Target, peptidoglycan binding-like domain-containing protein: MLSLGDSGPEVSELQSRLLRIPDVYAGGSVNGQYDQSLASAVARFQLWYGIRGDEDGVYGDDTRRDLESRTRDLESGT

Starting antibody Fv, numbered sequentially along each chain: VH: QVQLVQSGAEVKKPGASVKVSCKAFGYTFTDYLMHWVRQAPGQGLEWVGWIKPDNGGTRYAQKFQGRVTMTRDTSISTAYMELSRLRSDDTAVYYCARSDIGPSLYFDSWGQGTMVTVSS VL: DIQMTQSPSSVSASVGDRVTIACQASQYISNILNWYQQRPGKAPQLLIYAASNLQSGVPSRFSGSGSGTDFTLTINSLQPEDFATYYCQQTYSAPFTFGGGTKLEIK

Predicted structure:
């Protein structure tokens, strides 16, 4: 579970994955900081993709599962 | 070919509850969001919320939080909206509408509407 | 909440006319704006999604434009079936909100 105020490599991975989803994190950066901008992007992803179970703007298990399924190519890396 | 068919008109007293149904035809019910939108007589459109039929997850407009419950029965491809503690300003036509998931949710199919009248 | 302001609230026009309808969002919504047509006694029908994309089956005389906060629906060469009420809708943030509507009447 990641939320506002968290930082680190898991936050960077979230940011990278959200940037591959159209329009949810437009202009966002991969800086490892879970700020208000990232929380809003997570909330928009949840809203548009019908995520249940997690609080608005909180990257919990249901949000992670759905996002990872849509961005599997990042697991392979470049 | 996509069709949403809603239950018939309802007349209720203040304080009662109403449950409106919306049966889906012509598509895979669990692949799309189902939204509910209402329109008071002579007024504009107001979004109530959505349900994701595959897992039953819901999102409600804050105005309705605590009074609305959206459910579904996937075995009969039917969505439901229940609104409780009815008051006269809940009088409206209630529509179900579907959308795909993803960026720019748009409601590409609508039910015929269900008139709910709340009068003392 | 994002408020959607439509103008005009009504317009009278003749068959063959060109009509524009404006929609303004109270906050930035990118291009996440839809247009619906509603005939009296009927459910709304989708015309345009994501500001400018025509829904399948919608005549090419309908077009949409705009981004950010200011959007326009244009109907070229009005037909008798186009006399209806038109609504814009944003789906950028919850709650999803509609404009107040524009009633297009025959002159």
């Amino acid at each position: 579970m990641l939320s506002l105020g968290d930082s680190g490599p898991e936050v960077s991975e979230l940011q990278s994955r959200l940037l591959r989803i159209p329009d949810v994190y437009a202009g966002g950066s991969v800086n490892g900081q879970y700020d208000q901008s990232l929380a809003s992007a997570v909330a928009r992803f949840q809203l548009w993709y019908g995520i249940r179970g997690d609080e608005d703007g909180v990257y919990g298990d249901d949000t992670r599962r759905d996002l990872e399924s849509r961005t599997r190519d990042l697991e392979s890396g470049t | 070919q996509v069709q949403l068919v809603q239950s018939g008109a309802e007349v209720k007293k203040p304080g009662a509850s109403v449950k409106v149904s919306c049966k889906a035809f012509g598509y895979t019910f669990t692949d799309y969001l189902m939204h509910w939108v209402r329109q008071a007589p002579g007024q504009g459109l107001e979004w109530v919320g959505w349900i994701k039929p595959d897992n039953g997850g819901t999102r409600y407009a804050q105005k309705f939080q605590g009074r609305v419950t959206m459910t579904r029965d996937t075995s009969i491809s039917t969505a439901y909206m229940e609104l409780s503690r009815l008051r006269s300003d809940d009088t409206a036509v209630y529509y179900c509408a579907r959308s795909d998931i993803g960026p720019s949710l748009y409601f590409d199919s609508w039910g015929q509407g269900t008139m709910v009248t709340v009068s003392s | 909440d994002i408020q959607m302001t439509q103008s005009p609230s009504s317009v009278s026009a003749s068959v063959g006319d060109r009509v524009t309808i404006a929609c303004q969002a109270s906050q930035y919504i990118s291009n996440i704006l839809n247009w619906y047509q509603q005939r009296p006694g009927k459910a709304p029908q989708l015309l345009i999604y994501a500001a400018s994309n025509l829904q399948s089956g919608v005549p090419s005389r309908f077009s949409g434009s705009g981004s950010g906060t200011d959007f326009t629906l244009t109907i070229n060469s009005l037909q008798p079936e186009d006399f209806a009420t038109y609504y814009c809708q944003q789906t950028y943030s919850a709650p999803f909100t509609f404009g107040g509507g524009t009633k297009l009447e025959i002159k």

All structures and binding effects here are predicted; none are measured.

## Mutant 1

Problem: Does VH G102→I make the binder–target association less stable?

Solution: Yes, it is predicted to be far less stable. In CDR-H3, the glycine forms a backbone-to-backbone hydrogen bond with target W48, whereas the mutant cannot be placed reliably. This close approach probably leaves little room for a side chain.

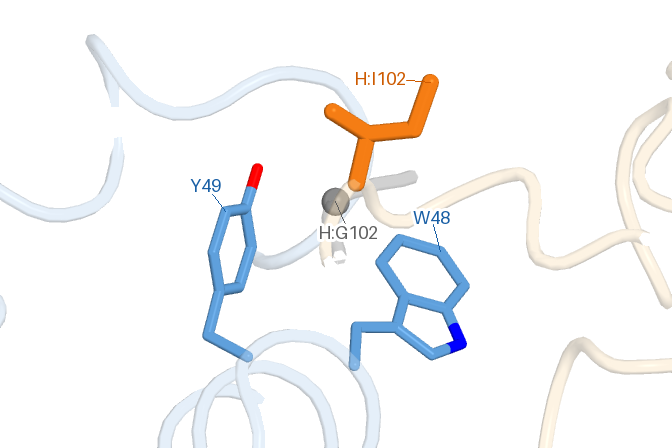
VH G102→I is overlaid on the parent pose, with the old residue gray, the new one orange, and target W48 and Y49 blue. Each close-up shows one of several predicted models, with close polar atoms joined by dashes; the text goes by what most predictions agree on, which may be fewer bonds.

## Mutant 2

Problem: Is VH N55→D + VL S93→G an upgrade?

Solution: No, more of a predicted sidegrade. VH D55 still rests against target R52 but loses the asparagine's backbone hydrogen bond to it. VL position 93 only grazes the target before and after. The parent sequence stays.

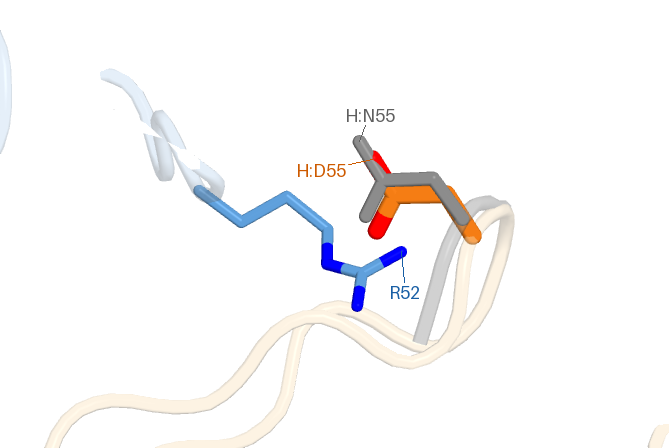
VH N55→D appears beside target R52.

## Mutant 3

Problem: What would you expect VH S104→G to do to binding strength?

Solution: Probably strengthen it, according to the prediction, and the mutation is carried forward. Both residues only brush target W48, so contacts do not explain the gain. Glycine may let CDR-H3 bend more comfortably.

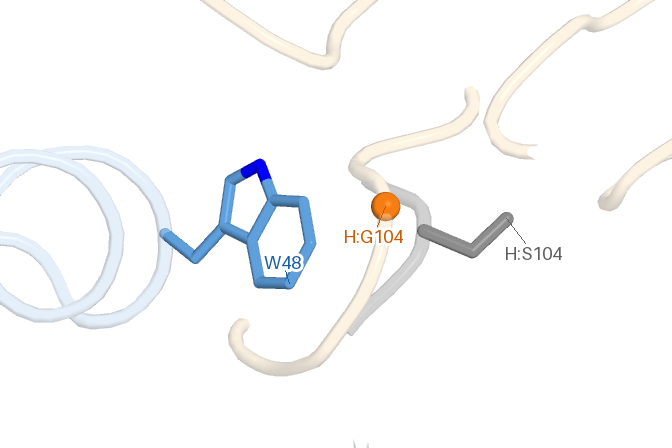
VH S104→G is shown with target W48.

## Mutant 4

Problem: Is VH P103→L predicted to improve on the parent sequence?

Solution: No, it is a large step backward. This CDR-H3 proline lies against target P22, D23 and W48, and leucine loses the W48 contact. Proline's rigid ring may also help shape the loop.

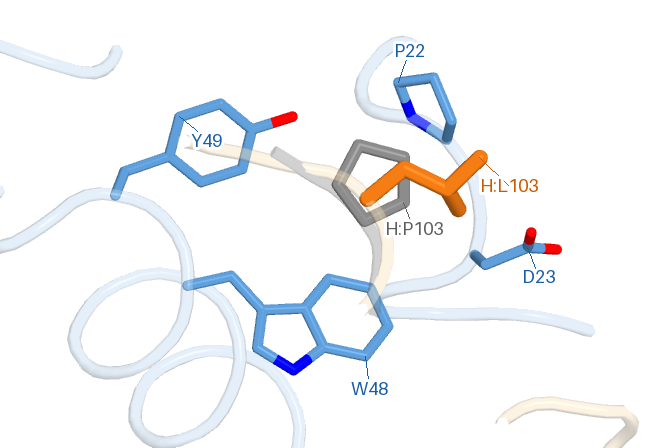
VH P103→L appears with target P22, D23, W48 and Y49.

## Mutant 5

Problem: What happens to binding with VH W50→L + VH P103→V?

Solution: Predicted binding falls sharply. VH W50, in CDR-H2, hydrogen-bonds to the backbone of target L47 and presses against L47 and G50; leucine, lacking the indole NH, holds no lasting contact. VH V103 keeps target W48 but loses P22 and D23. The binder shifts, breaking contacts made by VH K52, I101 and G102. Neither mutation can be blamed alone.

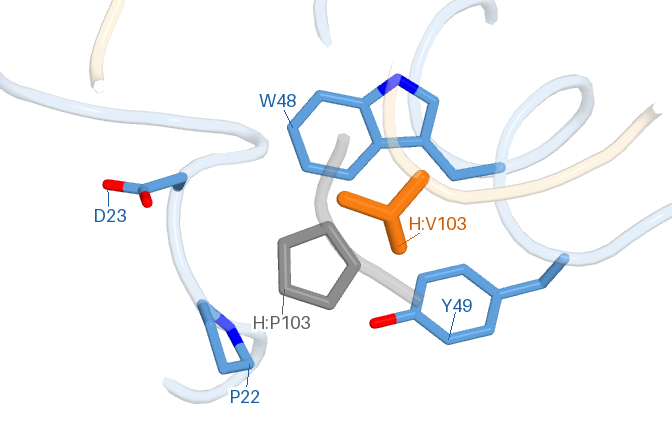
VH P103→V is drawn with target P22, D23, W48 and Y49.

## Mutant 6

Problem: Does VL S93→K + VL F96→Y destabilize the association?

Solution: Yes, predicted stability drops greatly. In the parent's CDR-L3, F96 sits against target L47 and S93 skims it. The mutant has no dependable modelled placement. A tyrosine hydroxyl may suit this nonpolar contact poorly, though the lysine could also contribute.

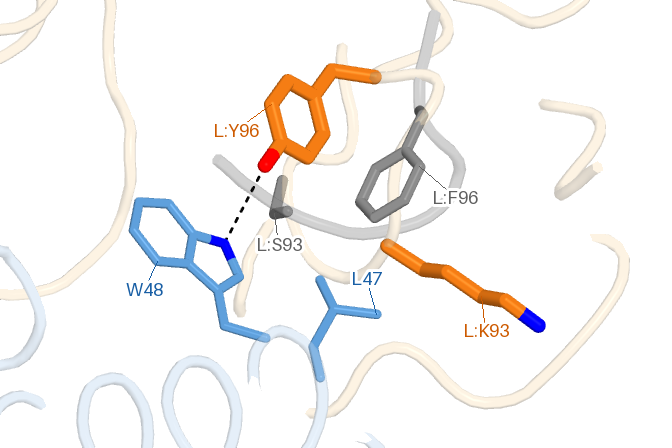
VL S93→K + VL F96→Y appears with target L47 and W48.

## Mutant 7

Problem: Is VL F96→W an upgrade?

Solution: No, a major predicted downgrade. Phenylalanine contacts target L47, but with tryptophan no convincing complex emerges. Both are aromatic, so the larger ring probably crowds the site.

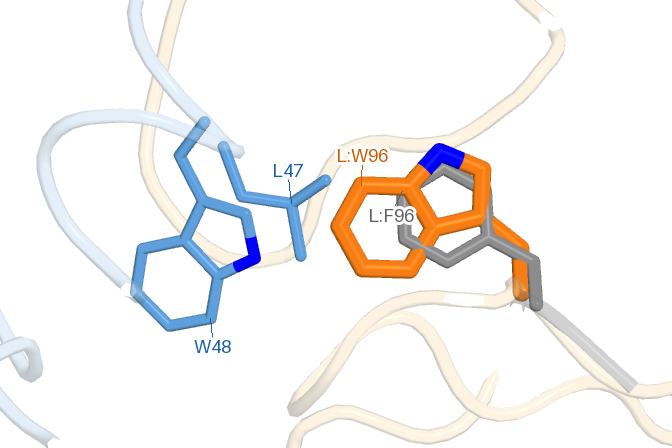
VL F96→W is overlaid on the parent pose near target L47 and W48.

## Mutant 8

Problem: How would you expect VH R59→F to affect binding, if at all?

Solution: It is expected to strengthen binding, and it joins the parent sequence. This CDR-H2 position gives up a salt bridge to target D56, keeps target L47 and gains target R52. VH W50 also reaches target R52, while VH P103 loses target D23. An aromatic face against leucine and arginine seems worth more here than the charge pair.

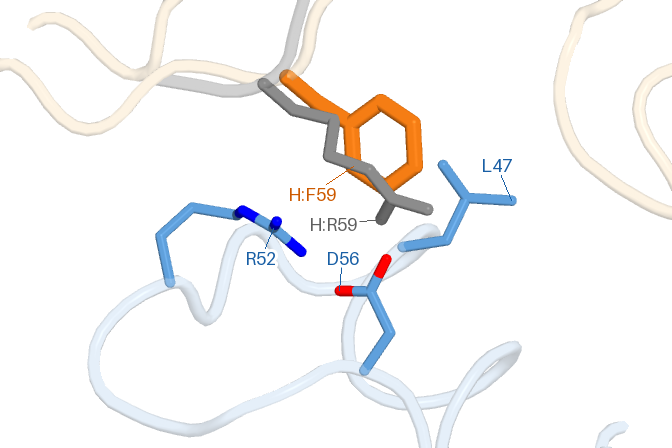
VH R59→F is shown with target L47, R52 and D56.

## Mutant 9

Problem: Is VH K52→H + VL I32→L predicted to be an improvement?

Solution: No, a step backward. VH position 52 still meets target G50, and VL position 32 still meets target W48. The unchanged contacts leave the decline unexplained.

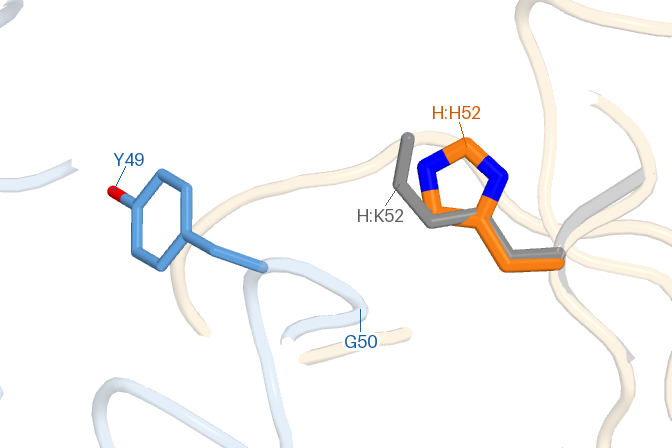
VH K52→H appears beside target Y49 and G50.

## Mutant 10

Problem: If VH L33→Y + VH G57→E is introduced, what happens to binding?

Solution: Computed binding decreases steeply. In the parent, VH L33 has no persistent target contact and VH G57 grazes target R52. The mutant's placement is too uncertain to reveal which mutation does the harm.

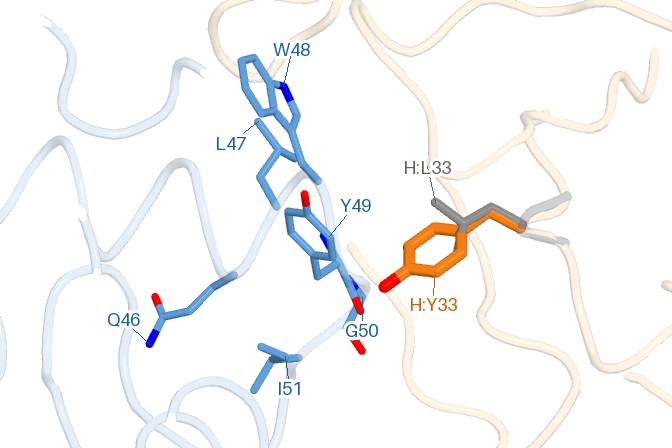
VH L33→Y is overlaid on the parent pose beside target Q46 through I51.

## Mutant 11

Problem: Does VH I101→Y + VL A94→V make the association less stable?

Solution: Yes, much less stable in the prediction. VH position 101 keeps target Y49 and VL position 94 keeps target L47, but VH W50 loses both its hydrogen bond and its packing with target L47. The added bulk may disturb that neighboring fit.

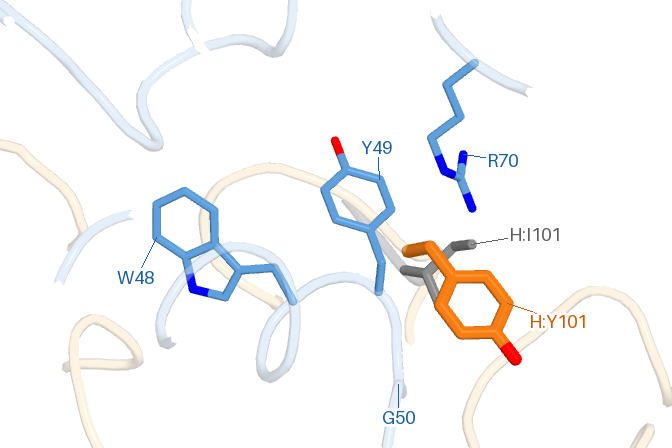
VH I101→Y appears with target W48, Y49, G50 and R70.

## Mutant 12

Problem: Is VH T58→E + VL Y92→D an upgrade?

Solution: No, a large predicted downgrade. VH position 58 loses its backbone hydrogen bond to target R52. VL position 92 trades packing and a backbone hydrogen bond with target R44 for a salt bridge. Complementary charge apparently fails to replace the lost contacts.

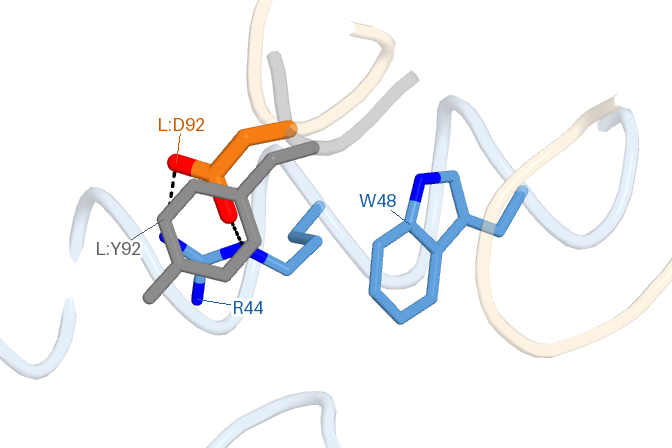
VL Y92→D is drawn with target R44 and W48.

## Mutant 13

Problem: What would you expect VH L33→F + VL F96→L to do to binding strength?

Solution: The prediction is stronger binding, and both mutations are carried forward. In CDR-H1, VH F33 covers target W48, Y49 and G50, where leucine had no lasting contact. VL L96 eases away from target L47, which VH L105 now reaches. VL Y92 gains a hydrogen bond to target R44, and VH P103 loses target P22. The new aromatic packing plausibly helps, but neither mutation is tested alone.

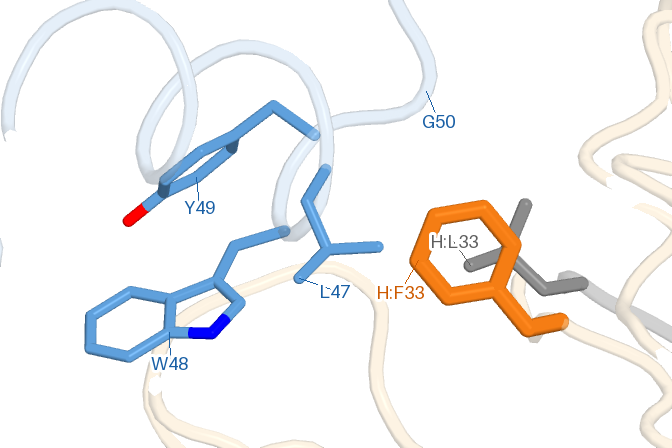
VH L33→F appears with target L47, W48, Y49 and G50.

## Mutant 14

Problem: Is VH L105→V predicted to improve on the parent sequence?

Solution: No, it is a step backward. This CDR-H3 leucine spans target L47 and W48, while valine only skims W48. VH W50 also loses its hold on target L47, although VH P103 regains target P22. Valine is probably too short.

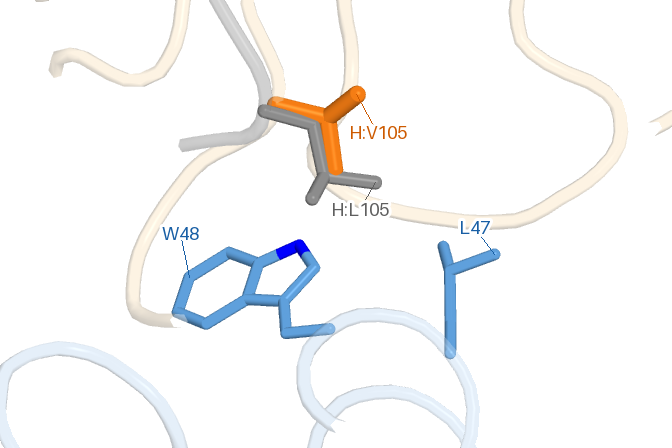
VH L105→V is shown with target L47 and W48.

## Mutant 15

Problem: What happens to binding with VH G102→Y?

Solution: Predicted binding decreases greatly. The backbone hydrogen bond to target W48 disappears, and tyrosine makes no consistent contact instead. As with isoleucine, the position seems to need glycine's small size or backbone freedom.

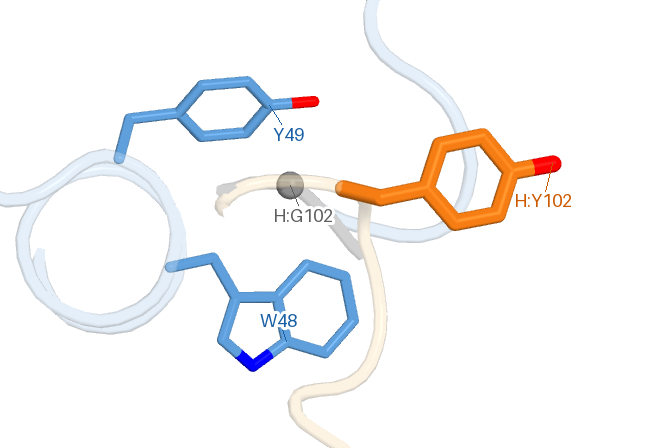
VH G102→Y appears beside target W48 and Y49.

## Mutant 16

Problem: Does VL A94→V alone make the association less stable?

Solution: Yes, modelled stability falls. Both residues contact target L47 from CDR-L3, so no lost contact explains it. Valine's branch may fit poorly in a space suited to a methyl group.

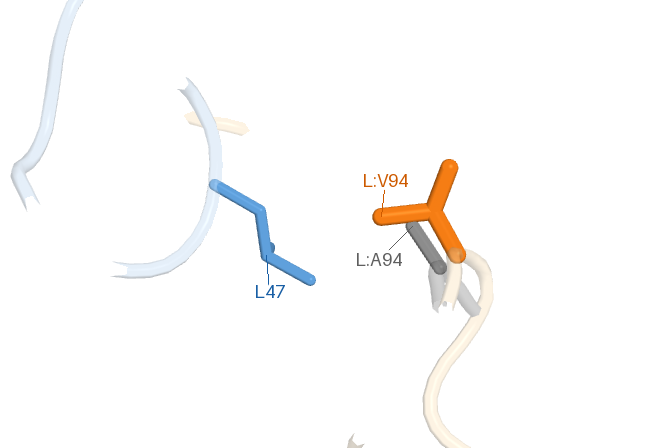
VL A94→V is drawn with target L47.

## Mutant 17

Problem: Is VL S93→R an upgrade?

Solution: No, a predicted sidegrade, so the parent sequence stays. Serine and arginine both merely brush target L47, suggesting that this side chain contributes little.

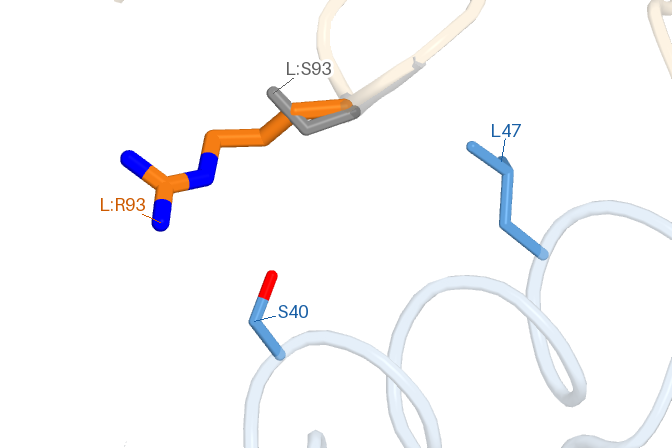
VL S93→R appears with target S40 and L47.

## What the predictions favor

The best design carries VH L33→F + VH R59→F + VH S104→G + VL F96→L and is predicted to bind far better than the start, with a confidently modelled interface.

Its sequence: VH: QVQLVQSGAEVKKPGASVKVSCKAFGYTFTDYFMHWVRQAPGQGLEWVGWIKPDNGGTFYAQKFQGRVTMTRDTSISTAYMELSRLRSDDTAVYYCARSDIGPGLYFDSWGQGTMVTVSS VL: DIQMTQSPSSVSASVGDRVTIACQASQYISNILNWYQQRPGKAPQLLIYAASNLQSGVPSRFSGSGSGTDFTLTINSLQPEDFATYYCQQTYSAPLTFGGGTKLEIK

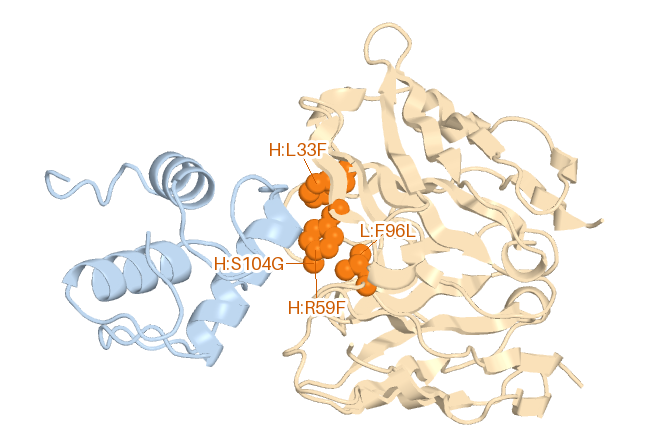
The final complex shows the target in pale blue, the binder in pale orange and the mutated side chains as orange spheres.

The predictions favor a close, largely nonpolar fit around the target's helical L47, W48 and Y49 and its loop residues G50 and R52. Aromatics at VH 33, 50 and 59 cover this patch, VH L105 supplies reach, and VH P103, VH I101 and VL I32 add packing. Hydrogen bonds tie VH W50 to target L47, VH G102 and VL T91 to target W48, VH T58 to target R52, and VL Y92 to target R44.

Small residues are favored alongside these: glycine at VH 102 and 104, and alanine at VL 94. The predictions argue against bulk at VH 102, rings larger than phenylalanine at VL 96, shortening VH L105 or replacing VH P103. They also disfavor putting acidic residues at VH 58 and VL 92 together, even though both face target arginines.